Shaping a minibinder against S-adenosylmethionine decarboxylase

A tryptophan, with its broad double ring, marks one end of a stretch of beta sheet on bacterial S-adenosylmethionine decarboxylase proenzyme. This protein is the target of a 68-residue helical minibinder. Every statement about binding here rests on a computed assessment of a modelled interface, so neither structures nor outcomes are measured.

Target sequence: MEHLGRHLILEYWEATNLDNPELTERALTEAALAGGATLLSVRTHQFAPQGVSGVAIIAESHISIHTWPEYNYAAVDIFTCGDRVDPHKMDEVLSRYFRPKRKNITEMLRGLRMEDEVGEDVTADLPEIAAVEAGQL

Starting binder: SITPEIEASLRELEKLAKKDGAAKSLFKLMKEVFDDYINTNDPVYKRGLRSALLGLKAQVPVYRERNQ

Backbone model:
Amino acid sequence: MEHLGRHLILEYWEATNLDNPELTERALTEAALAGGATLLSVRTHQFAPQGVSGVAIIAESHISIHTWPEYNYAAVDIFTCGDRVDPHKMDEVLSRYFRPKRKNITEMLRGLRMEDEVGEDVTADLPEIAAVEAGQL
Amino acid sequence: SITPEIEASLRELEKLAKKDGAAKSLFKLMKEVFDDYINTNDPVYKRGLRSALLGLKAQVPVYRERNQ
Repeated sequence: MEHLGRHLILEYWEATNLDNPELTERALTEAALAGGATLLSVRTHQFAPQGVSGVAIIAESHISIHTWPEYNYAAVDIFTCGDRVDPHKMDEVLSRYFRPKRKNITEMLRGLRMEDEVGEDVTADLPEIAAVEAGQL
Repeated sequence: SITPEIEASLRELEKLAKKDGAAKSLFKLMKEVFDDYINTNDPVYKRGLRSALLGLKAQVPVYRERNQ
């Protein structure tokens, strides 16, 4: 089974350090590098009353995080292309920074080249991800 | 082209940002990424920016719903 990309959709519950844009920037940077990605830029913005949104732009791919410190929750998505970049190592680094006690991980394969239609992952349950248009890759 | 979809999302998010600080943060982030996307001639960087824009756009419904 071959694929062109992998998309990890992560929910970090009972997490910490969720209202610190500088720490979030470091976390995204280290995660991208640990996954073997070519990091191109990182951006974060803090919002009122609390919370951070951030994205790492990597070659043909991305990592994003959106935090809700009031719920101790972060939404993370990691999209990678090719076989050399490992999104699970990126998750490992992010987890060391935000220390979720509970995670939900959904992995979708994109660009699957089998007898089935390209761009549909027939080996994964494709949940209704209404809030994530990327899950319809 | 994803440009019309992203522009529409940015307009919606800009309206939400007037009442919602979280939407304002997402708007600023998405606008910065979009500006780079429009202005870069580096195909590798452009594809990474495209990937990020689609991911950011997917979050817009969350903010739409919490402000209704």

Each candidate is made from, and compared with, the parent sequence, meaning the best design so far.

Problem 1. What does S25G, in the binder's second helix, do?

Solution. It is predicted to strengthen binding and enters the parent sequence. Ser25 hydrogen-bonds to the backbone of target His45 and rests against the target loop residue Phe47, whereas glycine only grazes both. The lost contacts do not explain the gain, though removing the side chain may let the helix settle more comfortably.

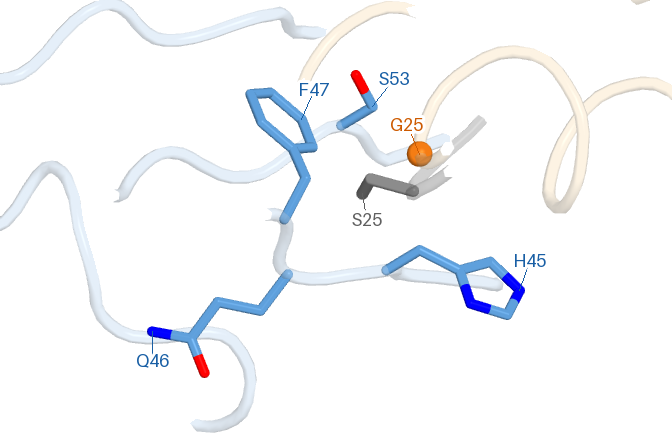
S25G beside target His45 and Phe47, with the old side chain gray, the new orange and the target's residues blue. The close-ups each come from a single predicted structure, whose polar contacts are dashed; only those that persist from model to model count as bonds in the text.

Problem 2. How does V33I/L49H, spanning the second and third helices, fare?

Solution. It comes out far behind in the prediction and is dropped. In the parent, Val33 skims target Arg43, Val55 and Ile57, and Leu49 lies against Ile57. The candidate cannot be placed reliably, so its contacts are unknown. A polar histidine may suit this greasy patch poorly, or isoleucine may crowd it.

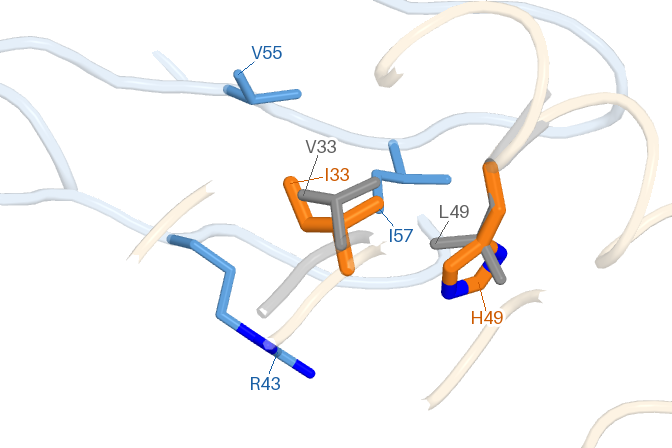
V33I/L49H with target Arg43, Val55 and Ile57.

Problem 3. What follows from P43V/S51V in the third helix?

Solution. The result is a large predicted loss, so the parent stands. Position 43 has no lasting target contact either way. Valine at 51 keeps serine's contact with target Ser61, but the hydrogen bonds to target His62 disappear, and the binder shifts away from target Ala59 and Glu60. Losing the hydroxyl is a plausible cause, although the changes are not separated.

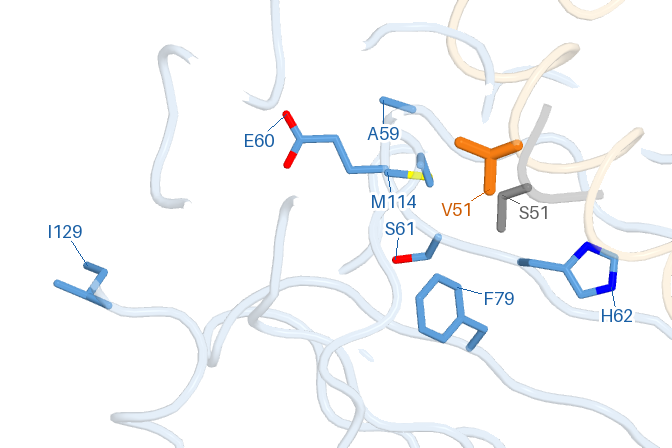
S51V near target Glu60, Ser61 and His62.

Problem 4. How does G48A/Y63F, also in the third helix, compare?

Solution. This candidate comes out ahead in the prediction, and both changes are kept. Ala48 brushes the same target residues as glycine, plus Leu40 and Ala59. Phe63 retains tyrosine's contact with target Trp68 and adds target His66, suggesting that a ring without a hydroxyl fits this aromatic pair. The binder also moves, bringing its Ala22 onto Trp68 and its Leu26 onto His66 while loosening from target Ala59 through Ser61. Neither change can take sole credit.

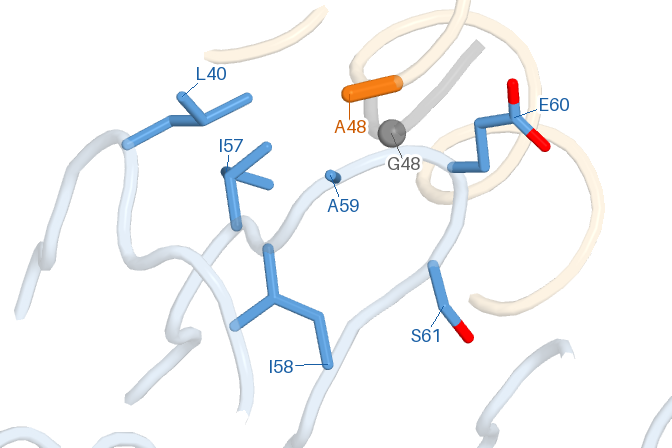
G48A among target Leu40, Ile57, Ala59 and Ser61.

Problem 5. What is the effect of A52T/A58G in the same helix?

Solution. It brings a predicted gain, and both changes carry forward. Thr52 sits against target His62, as alanine does, and position 58 has no regular partner before or after. Threonine may fill the space by His62 more fully, but the contacts give no clear explanation.

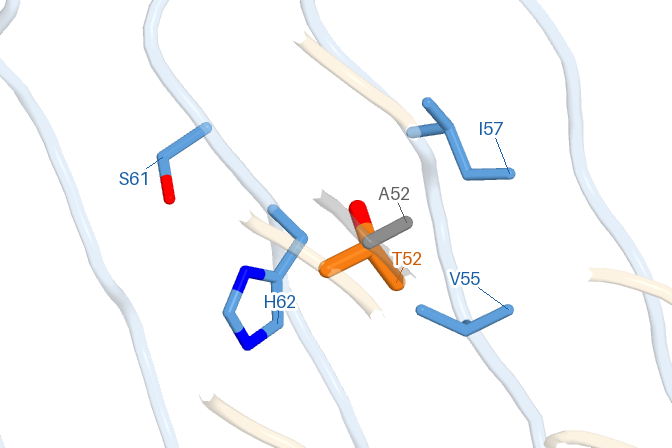
A52T with target Val55, Ile57 and His62.

Problem 6. What happens with L29I in the second helix?

Solution. Predicted binding is about the same, and leucine stays. Both isomers cover target Ser53, Gly54 and Val55, but only leucine also reaches target Arg43 and His45. The shared hydrophobic contact with the strand may be the part that matters.

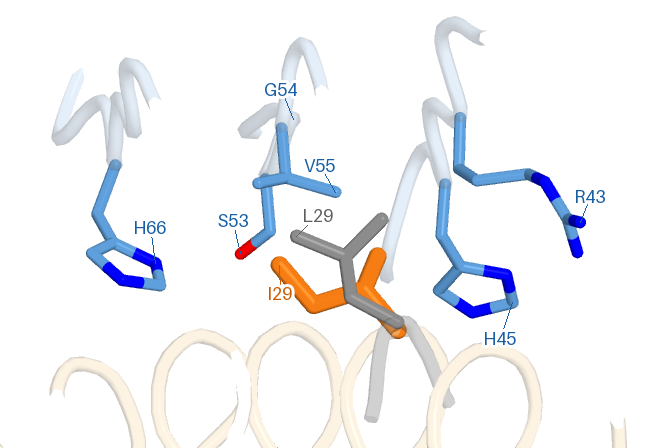
L29I beside target Arg43, His45, Ser53, Gly54 and Val55.

Problem 7. Where does E5V/G21K, in the first and second helices, come out?

Solution. It falls behind in the prediction and is set aside. Position 5 stays out of the interface. Gly21 lightly touches target Phe47 and Ala48, while lysine forms a hydrogen bond to the backbone of target Gln50 and a salt bridge with target Glu70. However, the binder shifts and its Ala22 leaves Phe47, so the new polar links may come at the cost of packing.

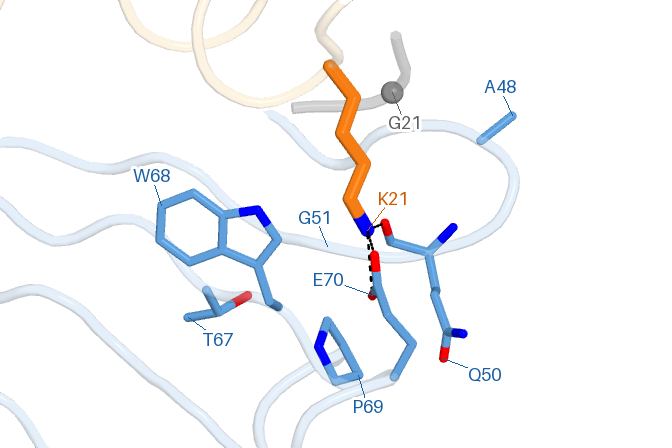
G21K near target Ala48, Gln50 and Glu70.

Problem 8. What does R50E/Q59E do in the third helix?

Solution. It is predicted to weaken binding greatly and is not kept. In the parent, Arg50 has no consistent target contact, but Gln59 hydrogen-bonds to target Ser64, His66 and Asp77. The candidate has no dependable placement. Glutamate lacks the amide's hydrogen-bond donor and would put a negative charge beside Asp77, which makes Q59E the likelier cause.

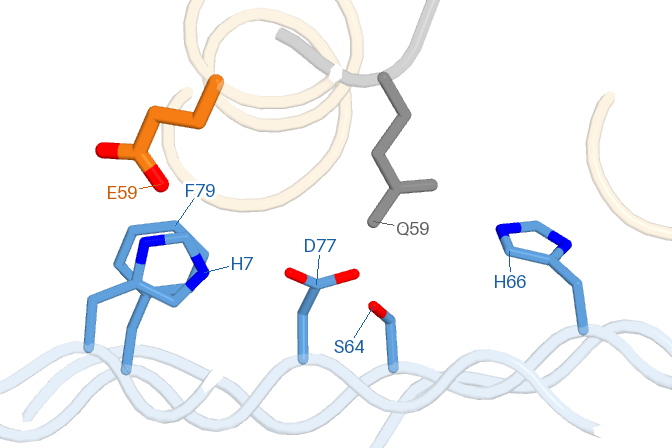
Q59E, overlaid on the parent's pose, with target Ser64, His66 and Asp77.

Problem 9. How do the aromatic side chains of L54F/K57Y, in the third helix, perform?

Solution. The prediction is roughly level, leaving the parent unchanged. Neither original residue steadily engages the target. Both new rings meet target Leu126, outside the main site, and the binder's position shifts. Extra contact at this edge appears to bring no net benefit.

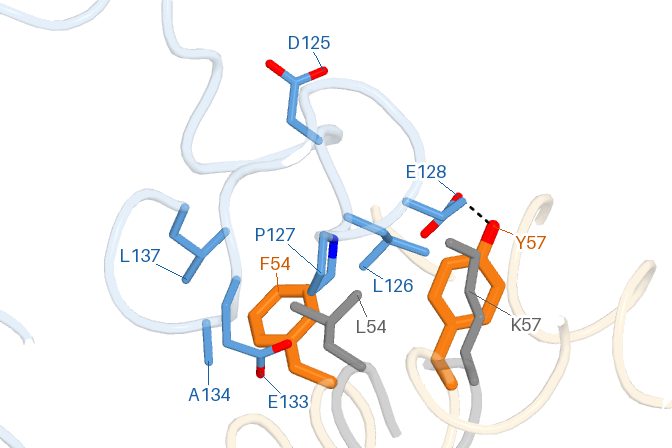
L54F/K57Y around target Asp125, Leu126 and Pro127.

Problem 10. What comes of E5D/R50E, in the first and third helices?

Solution. There is essentially no predicted change, and the parent is retained. Neither position holds a target contact before or after. Since R50E is tolerated here, the predicted loss in Problem 8 points more firmly to Q59E.

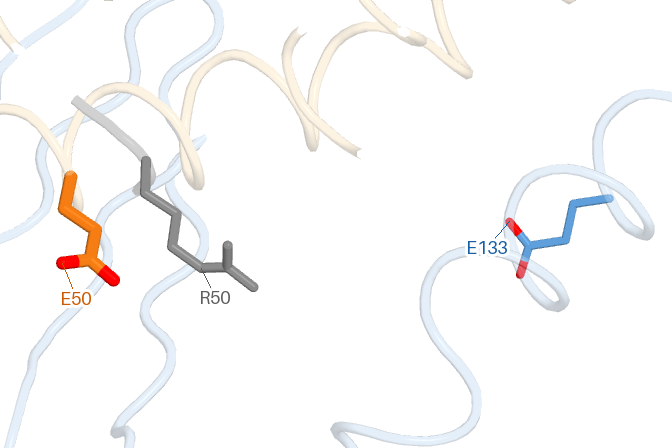
R50E with target Glu133.

Problem 11. What if G25S/T52A restores two starting residues?

Solution. A large predicted loss follows, so Gly25 and Thr52 remain. Ser25 presses on target Phe47 and hydrogen-bonds to target His45 and Ser53, where glycine only skims Phe47 and Ser53. Ala52 still meets target His62. The binder shifts, and its Phe63 loses target His66. Serine may prop the helix in a poorer position, consistent with Problem 1, but T52A could also contribute.

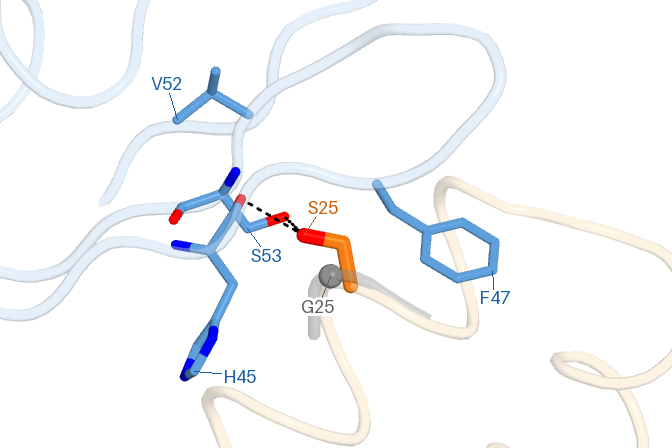
G25S beside target His45, Phe47 and Ser53.

Problem 12. How does D36Q, in the second helix, fare?

Solution. It comes out well behind in the prediction and is discarded. Asp36 forms a salt bridge with target Arg43, which the longer, neutral glutamine hardly contacts. As this change comes alone, it is good evidence that the charge pair matters in the model.

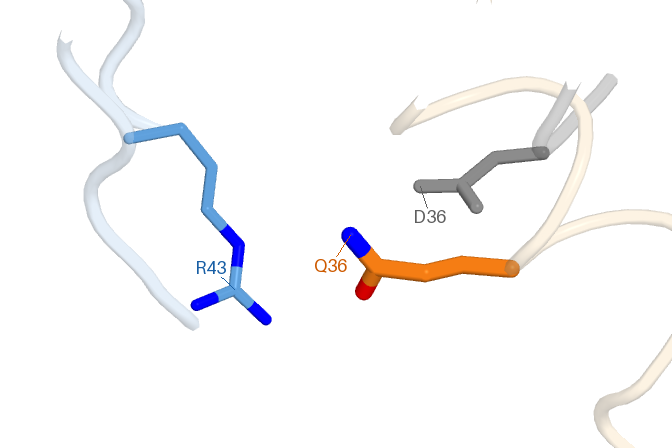
D36Q with target Arg43.

Problem 13. What is the effect of A22F in the second helix?

Solution. Binding is predicted to weaken sharply, so alanine stays. Ala22 nestles against target Phe47 and Trp68. Phenylalanine keeps both and reaches target His66, but binder Phe63 loses its own contact with that histidine. The added ring may be competing for space that is already well used.

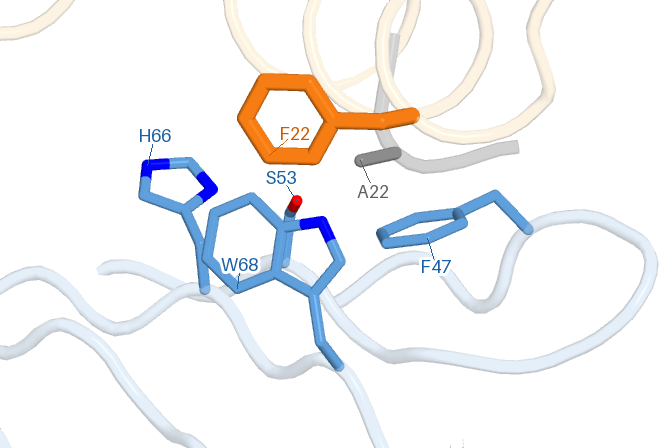
A22F among target Phe47, His66 and Trp68.

Problem 14. What happens when T52A/F63Y is made in the third helix?

Solution. The predicted loss is large, and the parent holds. Position 52 keeps its contact with target His62, while Tyr63 keeps target Trp68 but gives up target His66. Both candidates containing T52A fare badly, which hints that threonine helps, though it is never tested alone.

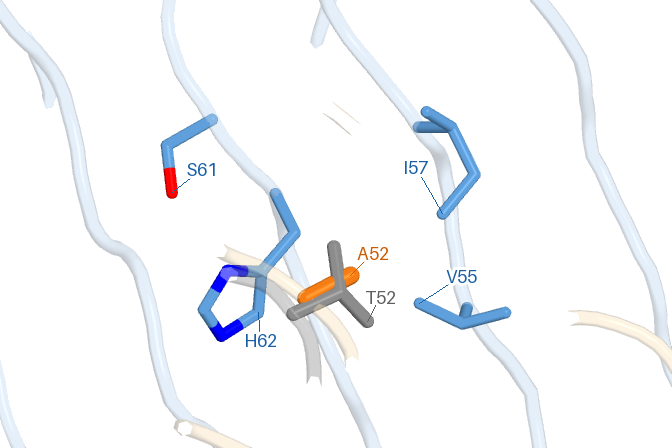
T52A with target Val55, Ile57 and His62.

Problem 15. How does K28P/D36L, in the second helix, compare?

Solution. It lands far behind in the prediction and is dropped. Proline touches target His45 as lysine does, but lacks the backbone NH that helps hold a helix together. Leu36 lies against target Arg43 without aspartate's salt bridge. The binder moves, parting its Ala22 from target Phe47 and its Glu32 from His45. Helix strain, lost charge or both could be responsible.

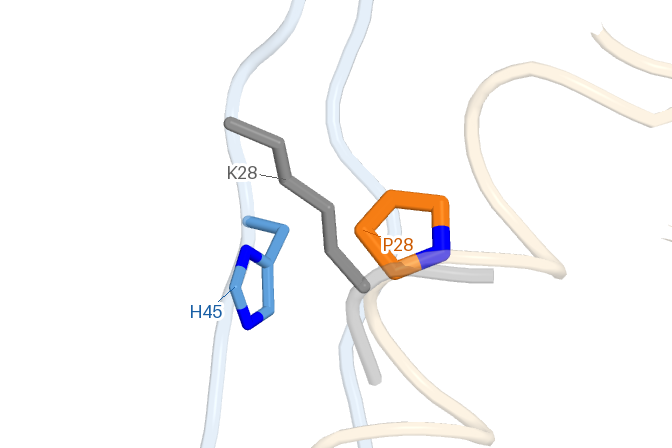
K28P beside target His45.

Problem 16. What does E5Q do in the first helix?

Solution. It leaves predicted binding about where it is, and Glu5 stays. Neither side chain has a stable target contact. Tolerance of aspartate and glutamine here casts suspicion on G21K in Problem 7, although valine could have its own cost in a helix.

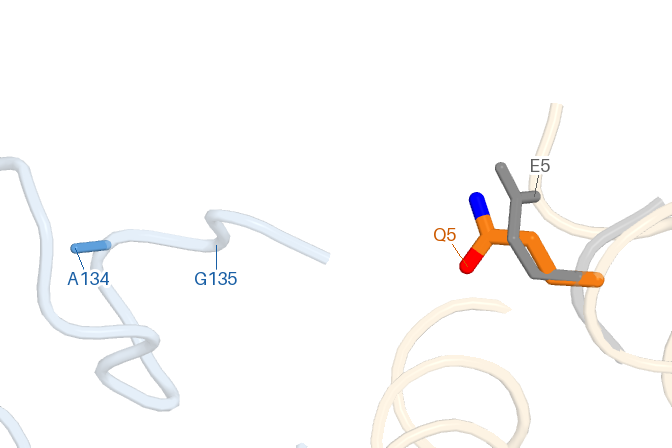
E5Q with target Ala134 and Gly135.

The best design is the candidate from Problem 5. It carries S25G/G48A/A52T/A58G/Y63F, has a confidently modelled interface and comes out far ahead of the start in the prediction.

Final binder: SITPEIEASLRELEKLAKKDGAAKGLFKLMKEVFDDYINTNDPVYKRALRSTLLGLKGQVPVFRERNQ

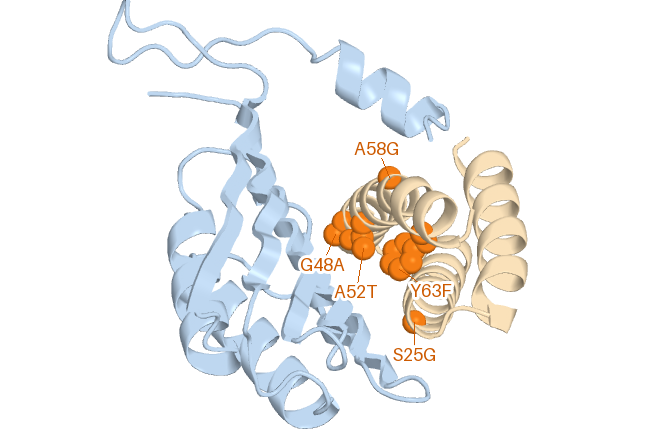
The final complex, with the target pale blue, the binder pale orange and the side chains that differ from the start as orange spheres.

On the binder's second helix, the predictions favor small residues near target Phe47, namely Ala22 and Gly25. They accept leucine or isoleucine at 29 over target Ser53 to Val55, and prefer acidic Asp36 opposite target Arg43. Binder Glu32 also pairs with that arginine and, along with Lys28, contacts target His45.

On the third helix, they favor an amide at 59 for target Ser64, His66 and Asp77, phenylalanine at 63 against target His66 and Trp68, and leucine at 49 on target Ile57. They also favor Ala48, Ser51 and Thr52 near the target's Ile57 to His62 stretch. All these third-helix preferences are inferred from paired changes. Binder Tyr45, never varied, rests on target Leu40 and hydrogen-bonds to target Ser41 and Arg43.

The predictions argue against a bulky ring at binder position 22, serine at 25 and an uncharged residue at 36. Less certainly, they disfavor lysine at 21, proline at 28, histidine at 49 and an acid at 59. Added contacts are no guarantee of a predicted gain, especially when they disturb the packing around target Phe47 and His66.